The target was a winged helix-turn-helix domain-containing protein from Pseudomonas: MPHPQIRSLSPQCELILYHLRKGHTITQRSALMDFGIAALPRRIADLKEFGHEIESIREENKFTGQRYVRYRLVQQKKTA

The starting binder was a nanobody, numbered here sequentially along its chain: EVQLVESGGGLVQAGDSLRLSCTASGRTYNLNSMAWFRQAPGKEREFVSVISWDDGDTDYADSVRGRFSISADSAKNTVYLQMNSLKPEDTAVYYCAVLLFVYDSDGRPVGAKIHWGQGTQVTVSS

Predicted starting complex, target first:
């Protein structure tokens, strides 16, 4: 993949990345309820295009049967 | 800090339309998005619709998609909810919400805060 041209991530993308880097995960519901982010799949796609490795985990609420995706940053070992 | 003024609620019959509005004032320089939620008696507050302030991107709960439309006048920090083809199950208190970015000392967004309006009653009779 060619080296991507650096463009500013949107503030919503930066917020998601910060949250994921702390070891938290995010779903479409939590992004909306906690951060006001409506289009999480698009923001995740933007982050992947920027070079971040993000795992998509399919889950189901066992009480309601609803299916959803949980996103997690594939983190690297801290060196400091 | 942020103040919200909501209007447009009322009593209507099934099939009617209503238009809600909400204006945010005060400290809005870090405005991320504006949204509508609703709470029916005995139920939890649920998401209705949201609009992103930077690019105008929108989303809707499945129960209202195709019937409700969110729009914004960014010059006035005002959001509207056009509610068409109203059903009795749309009866609820509708809340405007403003979502503001929280920035750290380096100017990076690290969180958000929600500011809620007082709510406006929408009642749809059959």
């Amino acid at each position: 993949m060619p080296h991507p041209q650096i463009r500013s991530l949107s503030p919503q993308c930066e917020l998601i990345l910060y949250h994921l880097r702390k070891g938290h995960t995010i779903t479409q519901r939590s992004a909306l309820m906690d951060f006001g982010i409506a289009a999480l799949p698009r923001r995740i796609a933007d982050l992947k295009e920027f070079g971040h490795e993000i795992e998509s985990i399919r889950e189901e609420n066992k009480f309601t049967g609803q299916r959803y995706v949980r996103y997690r940053l594939v983190q690297q070992k801290k060196t400091a | 800090e942020v103040q919200l003024v909501e209007s447009g609620g009322g009593l209507v019959q099934a099939g009617d339309s209503l238009r809600l509005s909400c204006t945010a004032s005060g400290r809005t320089y870090n405005l991320n998005s504006m949204a509508w939620f609703r709470q029916a008696p005995g139920k939890e507050r649920e998401f209705v619709s949201v609009i992103s302030w930077d690019d105008g991107d929108t989303d809707y709960a499945d129960s209202v998609r195709g019937r409700f439309s969110i729009s914004a006048d960014s010059a006035k920090n005002t959001v509207y909810l056009q509610m068409n083809s109203l059903k009795p199950e749309d009866t609820a208190v509708y809340y405007c919400a403003v979502l503001l970015f929280v920035y750290d000392s380096d100017g990076r967004p690290v969180g958000a805060k929600i500011h809620w309006g007082q709510g406006t009653q929408v009642t749809v009779s059959s």

The site spanned target helix residues P11, Q12, E14, L15, Y18, Q28, L32 to F35, R42 and R43, plus loop residues G36, A38 and A39. In the binder's CDR1, N32 hydrogen-bonded to Q12 and the F35 backbone, and S33 to the G36 backbone. In CDR2, V50 met A38, while D55 and D57 formed salt bridges with R43 and R42 respectively. CDR3 laid L99, F101, P109, V110 and A112 across a largely nonpolar surface, and framework F47 rested on L32.

All structures and binding outcomes here were computed, and none was measured. Each variant was built from and compared with the incumbent, the best design so far. Swaps always name binder residues.

## Variant 1

With S52->W, the binder's predicted hold loosened. In CDR2, S52 had only grazed target Q12 and R43. The variant had no reliable pose, but a bulky indole may have lacked room there.

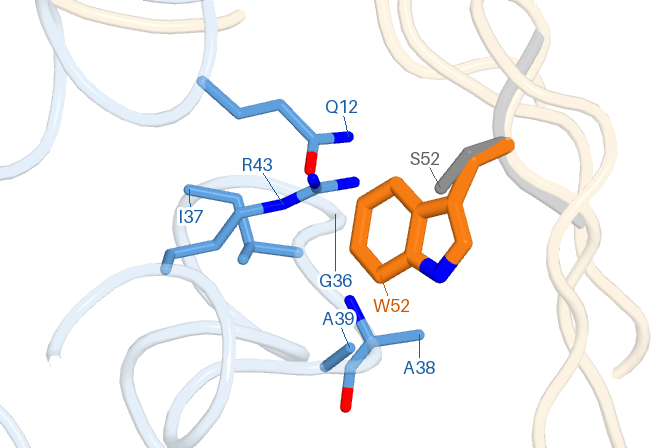
S52->W overlaid on the incumbent's pose near Q12 and R43, with the old side chain gray, the new one orange and target residues blue. The close-ups each come from a single predicted structure, whose polar contacts are dashed; the text follows the consensus of the predictions, so the two can differ.

## Variant 2

With D106->L and A112->V, modelled binding came out far stronger, making this the incumbent. Neither residue at CDR3 position 106 touched the target steadily. Valine, like alanine, lay against target F35, perhaps covering the ring better, though neither swap was tested alone. Binder S52 also gained a hydrogen bond to target Q12, and binder D59 a contact with A38.

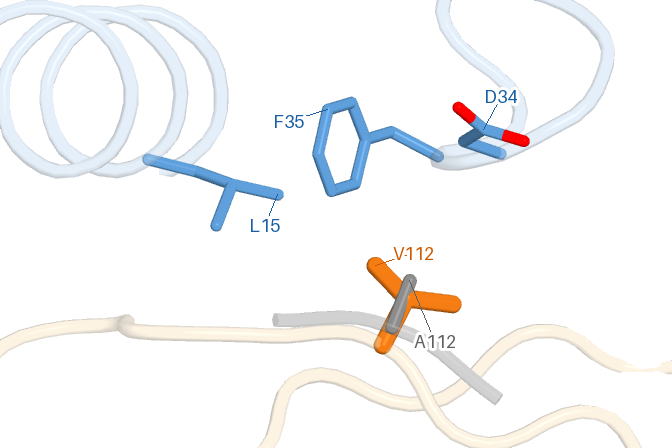
A112->V beside target L15, D34 and F35.

## Variant 3

Following D57->S, L99->D and F101->L, the binder was expected to bind far less tightly. D57 had paired with target R42 and R43, L99 had brushed F35 and G36, and F101 had covered P11, Q12 and L15. No dependable pose emerged. Lost salt bridges, a charge beside nonpolar surface and a missing ring were all plausible causes.

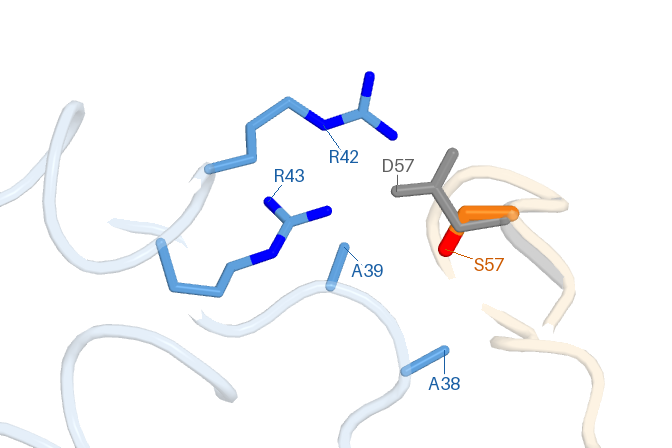
D57->S overlaid on the incumbent's pose near target A39, R42 and R43.

## Variant 4

After I114->R, predicted binding improved, and the swap joined the incumbent. In CDR3, isoleucine had made no steady contact, whereas arginine hydrogen-bonded to the backbone of target M33. Its long side chain, tipped with hydrogen-bond donors, probably reached a carbonyl that isoleucine could not use.

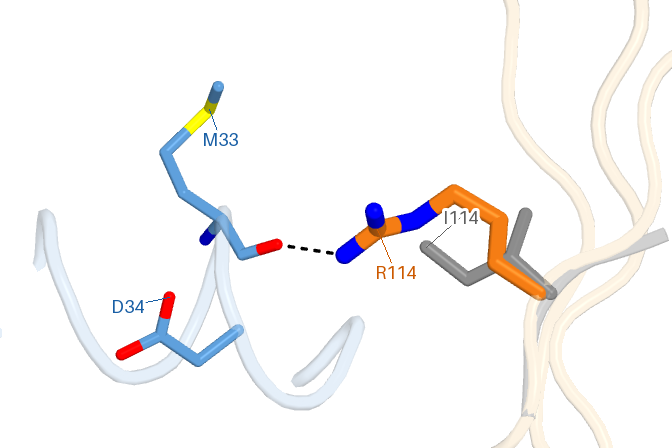
I114->R beside target M33 and D34.

## Variant 5

For this binder, S33->T with F101->G greatly hindered predicted binding. S33 had bonded to the target's G36 backbone, and F101 had rested on P11, Q12 and L15. The new pose was uncertain. Glycine removed the whole ring, and threonine's extra methyl may have crowded the hydrogen bond.

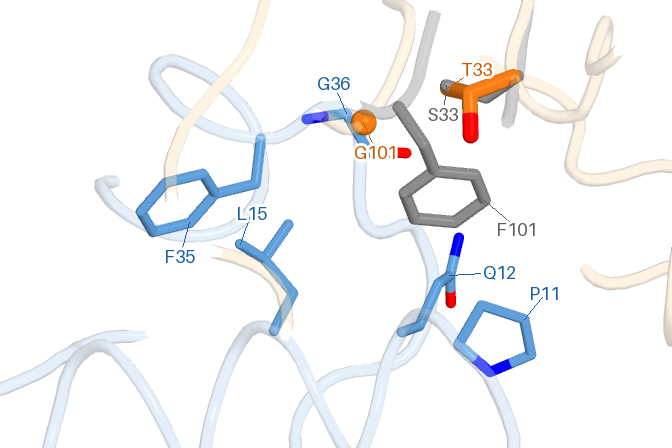
S33->T and F101->G overlaid on the incumbent's pose near target P11, Q12, L15 and G36.

## Variant 6

With D59->L and V112->W, the modelled hold loosened greatly. CDR2's D59 had lain against target A38, and V112 against F35. The variant found no convincing placement. Tryptophan may have been too large, but the leucine could also have been responsible.

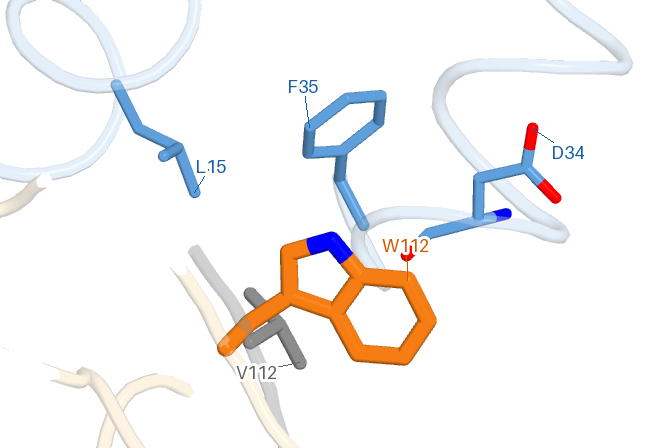
V112->W beside target L15, D34 and F35.

## Variant 7

With V50->N, D59->L and F101->S, computed binding came out far weaker. V50 had contacted target L32 and A38, D59 had met A38, and F101 had covered P11, Q12 and L15. The pose was unresolved, but two hydrophobic contact residues had become polar, which probably suited those surfaces poorly.

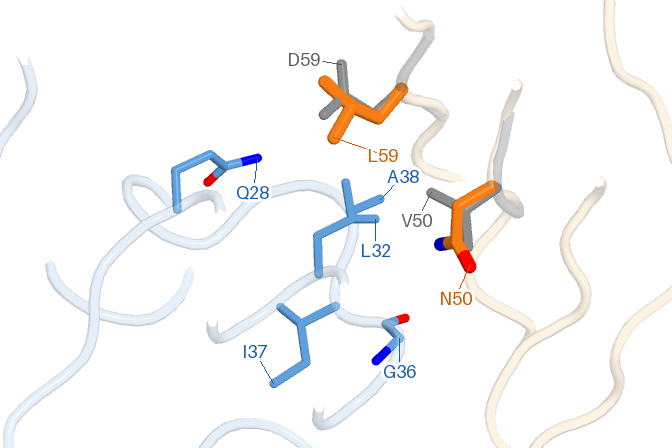
D59->L and V50->N overlaid on the incumbent's pose near target L32 and A38.

## Variant 8

Following D54->L, T58->Q and V112->P, the binder was predicted to bind far less tightly. In CDR2, D54 had only skimmed target S10 and P11, and T58 had skimmed A38. V112 had the firmer contact, with F35. Proline restricts the backbone and might have distorted CDR3, though no trustworthy pose was available to check.

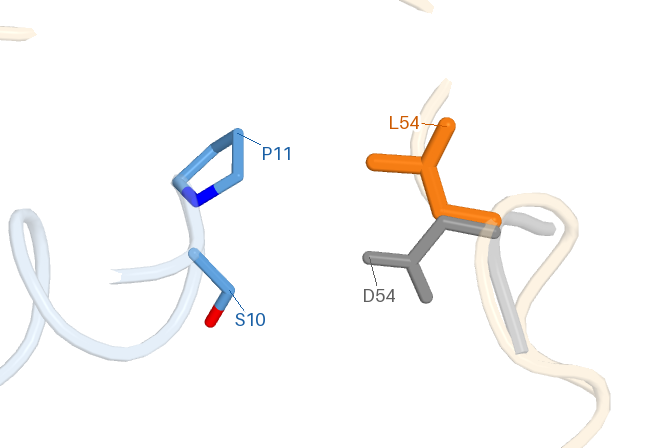
D54->L overlaid on the incumbent's pose near target S10 and P11.

## Variant 9

After L99->Q, G111->L and V112->H, predicted binding fell sharply. Glutamine merely brushed target F35, much as leucine had. L111 packed against L15 and F35, where glycine had only grazed L15, but H112 lost valine's F35 contact. Binder F101 also left Q12 and L15, and V110 left Y18. The added bulk may have displaced CDR3, outweighing gains that included binder D57 pairing with target R43.

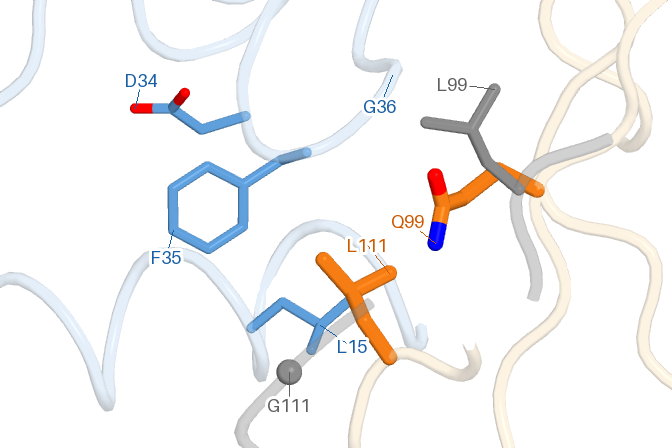
G111->L and L99->Q beside target L15, F35 and G36.

## Variant 10

For this binder, D57->S with V112->T hindered modelled binding. Serine gave up aspartate's salt bridge to target R42 and its packing on A39, and binder D59 slipped off A38. Threonine kept valine's F35 contact and added a hydrogen bond to the D34 backbone. The lost charge therefore seemed the likelier cause.

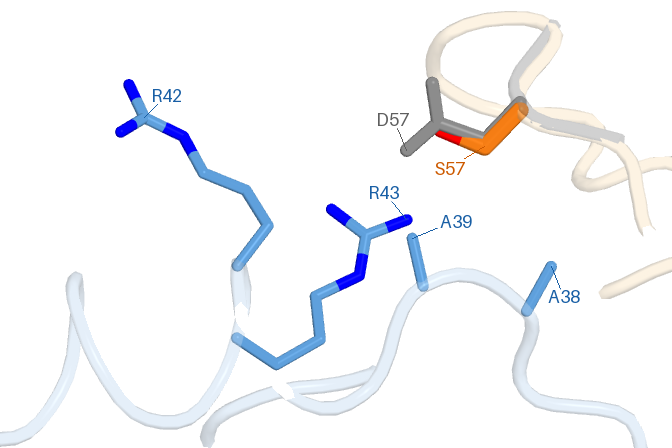
D57->S beside target A38, A39, R42 and R43.

## Variant 11

With D55->T, the predicted hold was essentially unchanged, so the incumbent stayed. Threonine lost aspartate's salt bridge and only grazed target R43. Binder D57 picked up that arginine, which may have compensated.

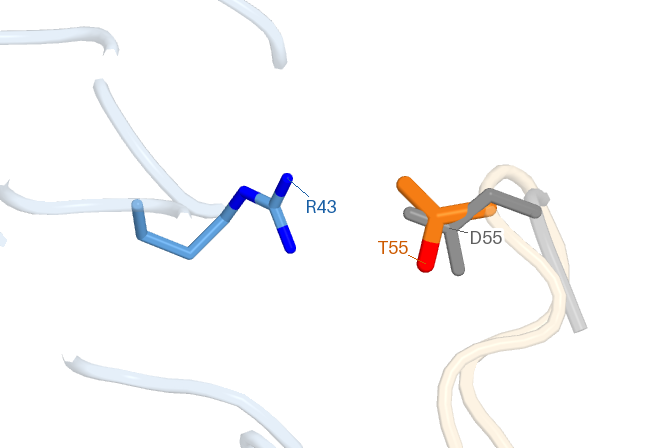
D55->T beside target R43.

## Variant 12

With S52->R, L99->A and R108->Y, modelled binding came out far weaker. R52 kept serine's hydrogen bond to target Q12 but brought positive charge close to R43. Alanine, like leucine, only brushed F35 and G36. In CDR3, Y108 removed a like-charge approach to target R21 and skimmed E14. Repulsion from R43 was a plausible cost, despite added bonds from binder D57 to R43 and R114 to the L32 backbone.

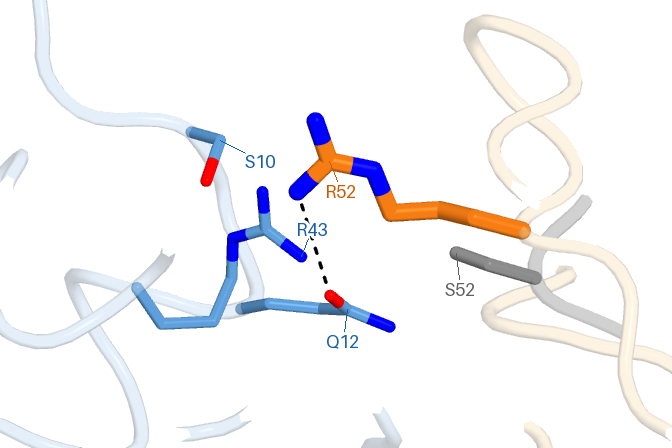
S52->R beside target S10, Q12 and R43.

## Variant 13

Following P109->K and V112->L, the binder was expected to bind far less tightly. P109 had sat against target P11 and E14, and V112 against F35. Lysine might have paired with E14, but no reliable pose resulted. Losing proline's rigidity or enlarging position 112 could have unsettled the loop.

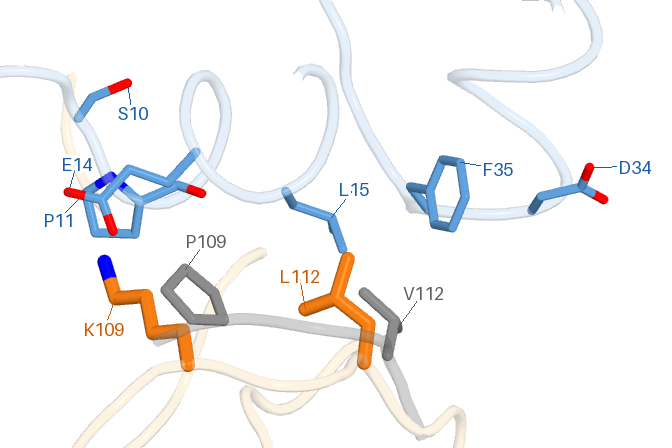
V112->L and P109->K overlaid on the incumbent's pose near target P11, E14 and F35.

## Variant 14

After N32->K and G111->A, computed binding dropped steeply. N32 had bridged target Q12 and the F35 backbone, while G111 had grazed L15. The pose was uncertain. Lysine lacks asparagine's compact amide, which both donates and accepts hydrogen bonds, and even a methyl at 111 might have crowded the loop.

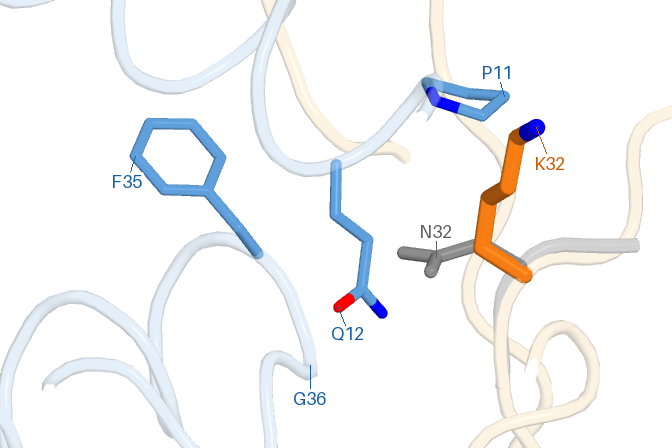
N32->K overlaid on the incumbent's pose near target Q12 and F35.

## Variant 15

For this binder, L31->I was roughly neutral for predicted binding and was not kept. Neither residue at this CDR1 position touched the target steadily, so exchanging isomers probably altered little.

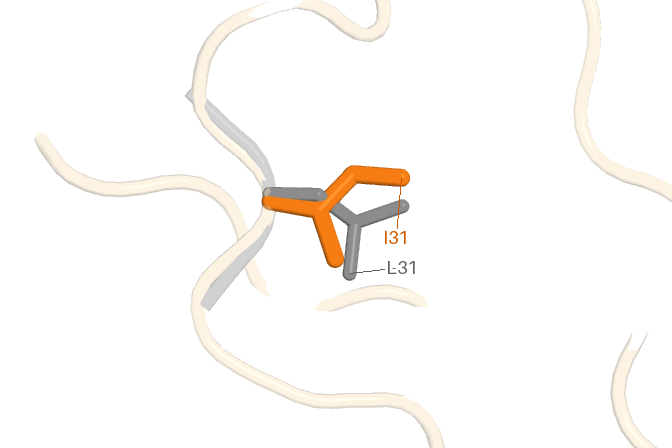
L31->I, with no target residue near enough to draw.

## Variant 16

With S52->G, L99->F and Y103->L, the predicted hold tightened, giving a new incumbent. Glycine gave up serine's hydrogen bond to target Q12, and CDR3 position 103 made no steady contact before or after. F99 packed against F35 and G36, which leucine had only brushed, and binder D57 regained R43. The broader ring was an appealing explanation, but no variant isolated it.

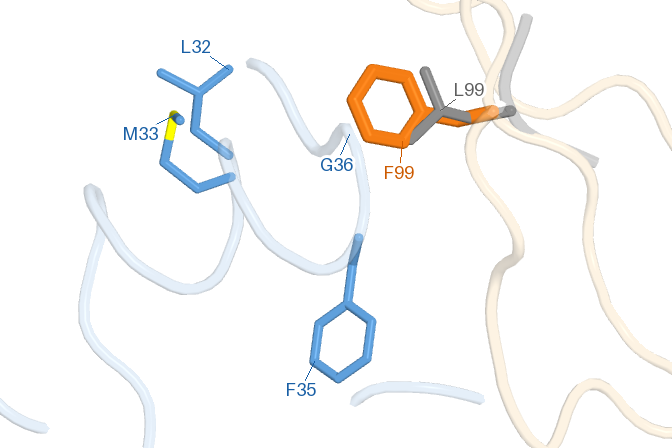
L99->F beside target L32, M33, F35 and G36.

## What the target wants

The last incumbent was the best overall, carrying S52->G, L99->F, Y103->L, D106->L, A112->V and I114->R. Its interface was confidently modelled, and it was predicted to bind far better than the start.

Its sequence was: EVQLVESGGGLVQAGDSLRLSCTASGRTYNLNSMAWFRQAPGKEREFVSVIGWDDGDTDYADSVRGRFSISADSAKNTVYLQMNSLKPEDTAVYYCAVFLFVLDSLGRPVGVKRHWGQGTQVTVSS

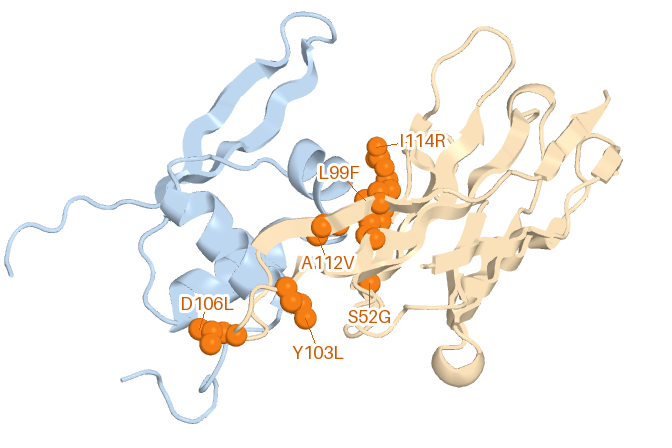
The final complex, with the target pale blue, the binder pale orange and side chains differing from the start as orange spheres.

The predictions favored nonpolar CDR3 side chains: F101 over target P11, Q12 and L15, P109 and V110 along that helix, and F99 with a compact V112 against F35. Binder F37, F47 and V50 covered target M33, L32 and A38.

Polar contacts completed the interface. Binder N32, S33 and R114 hydrogen-bonded to the target backbone at F35, G36 and M33, with R114 the only gain traced to a single swap. Target R42 and R43 appeared to want a nearby acid, supplied by binder D57, while D55 was replaceable by threonine.

The predictions disfavored bulk or positive charge at binder position 52, losing F101 or D57, replacing G111, and anything larger than valine at 112. Apart from tryptophan at 52, these warnings rested on combined swaps and remained inferences.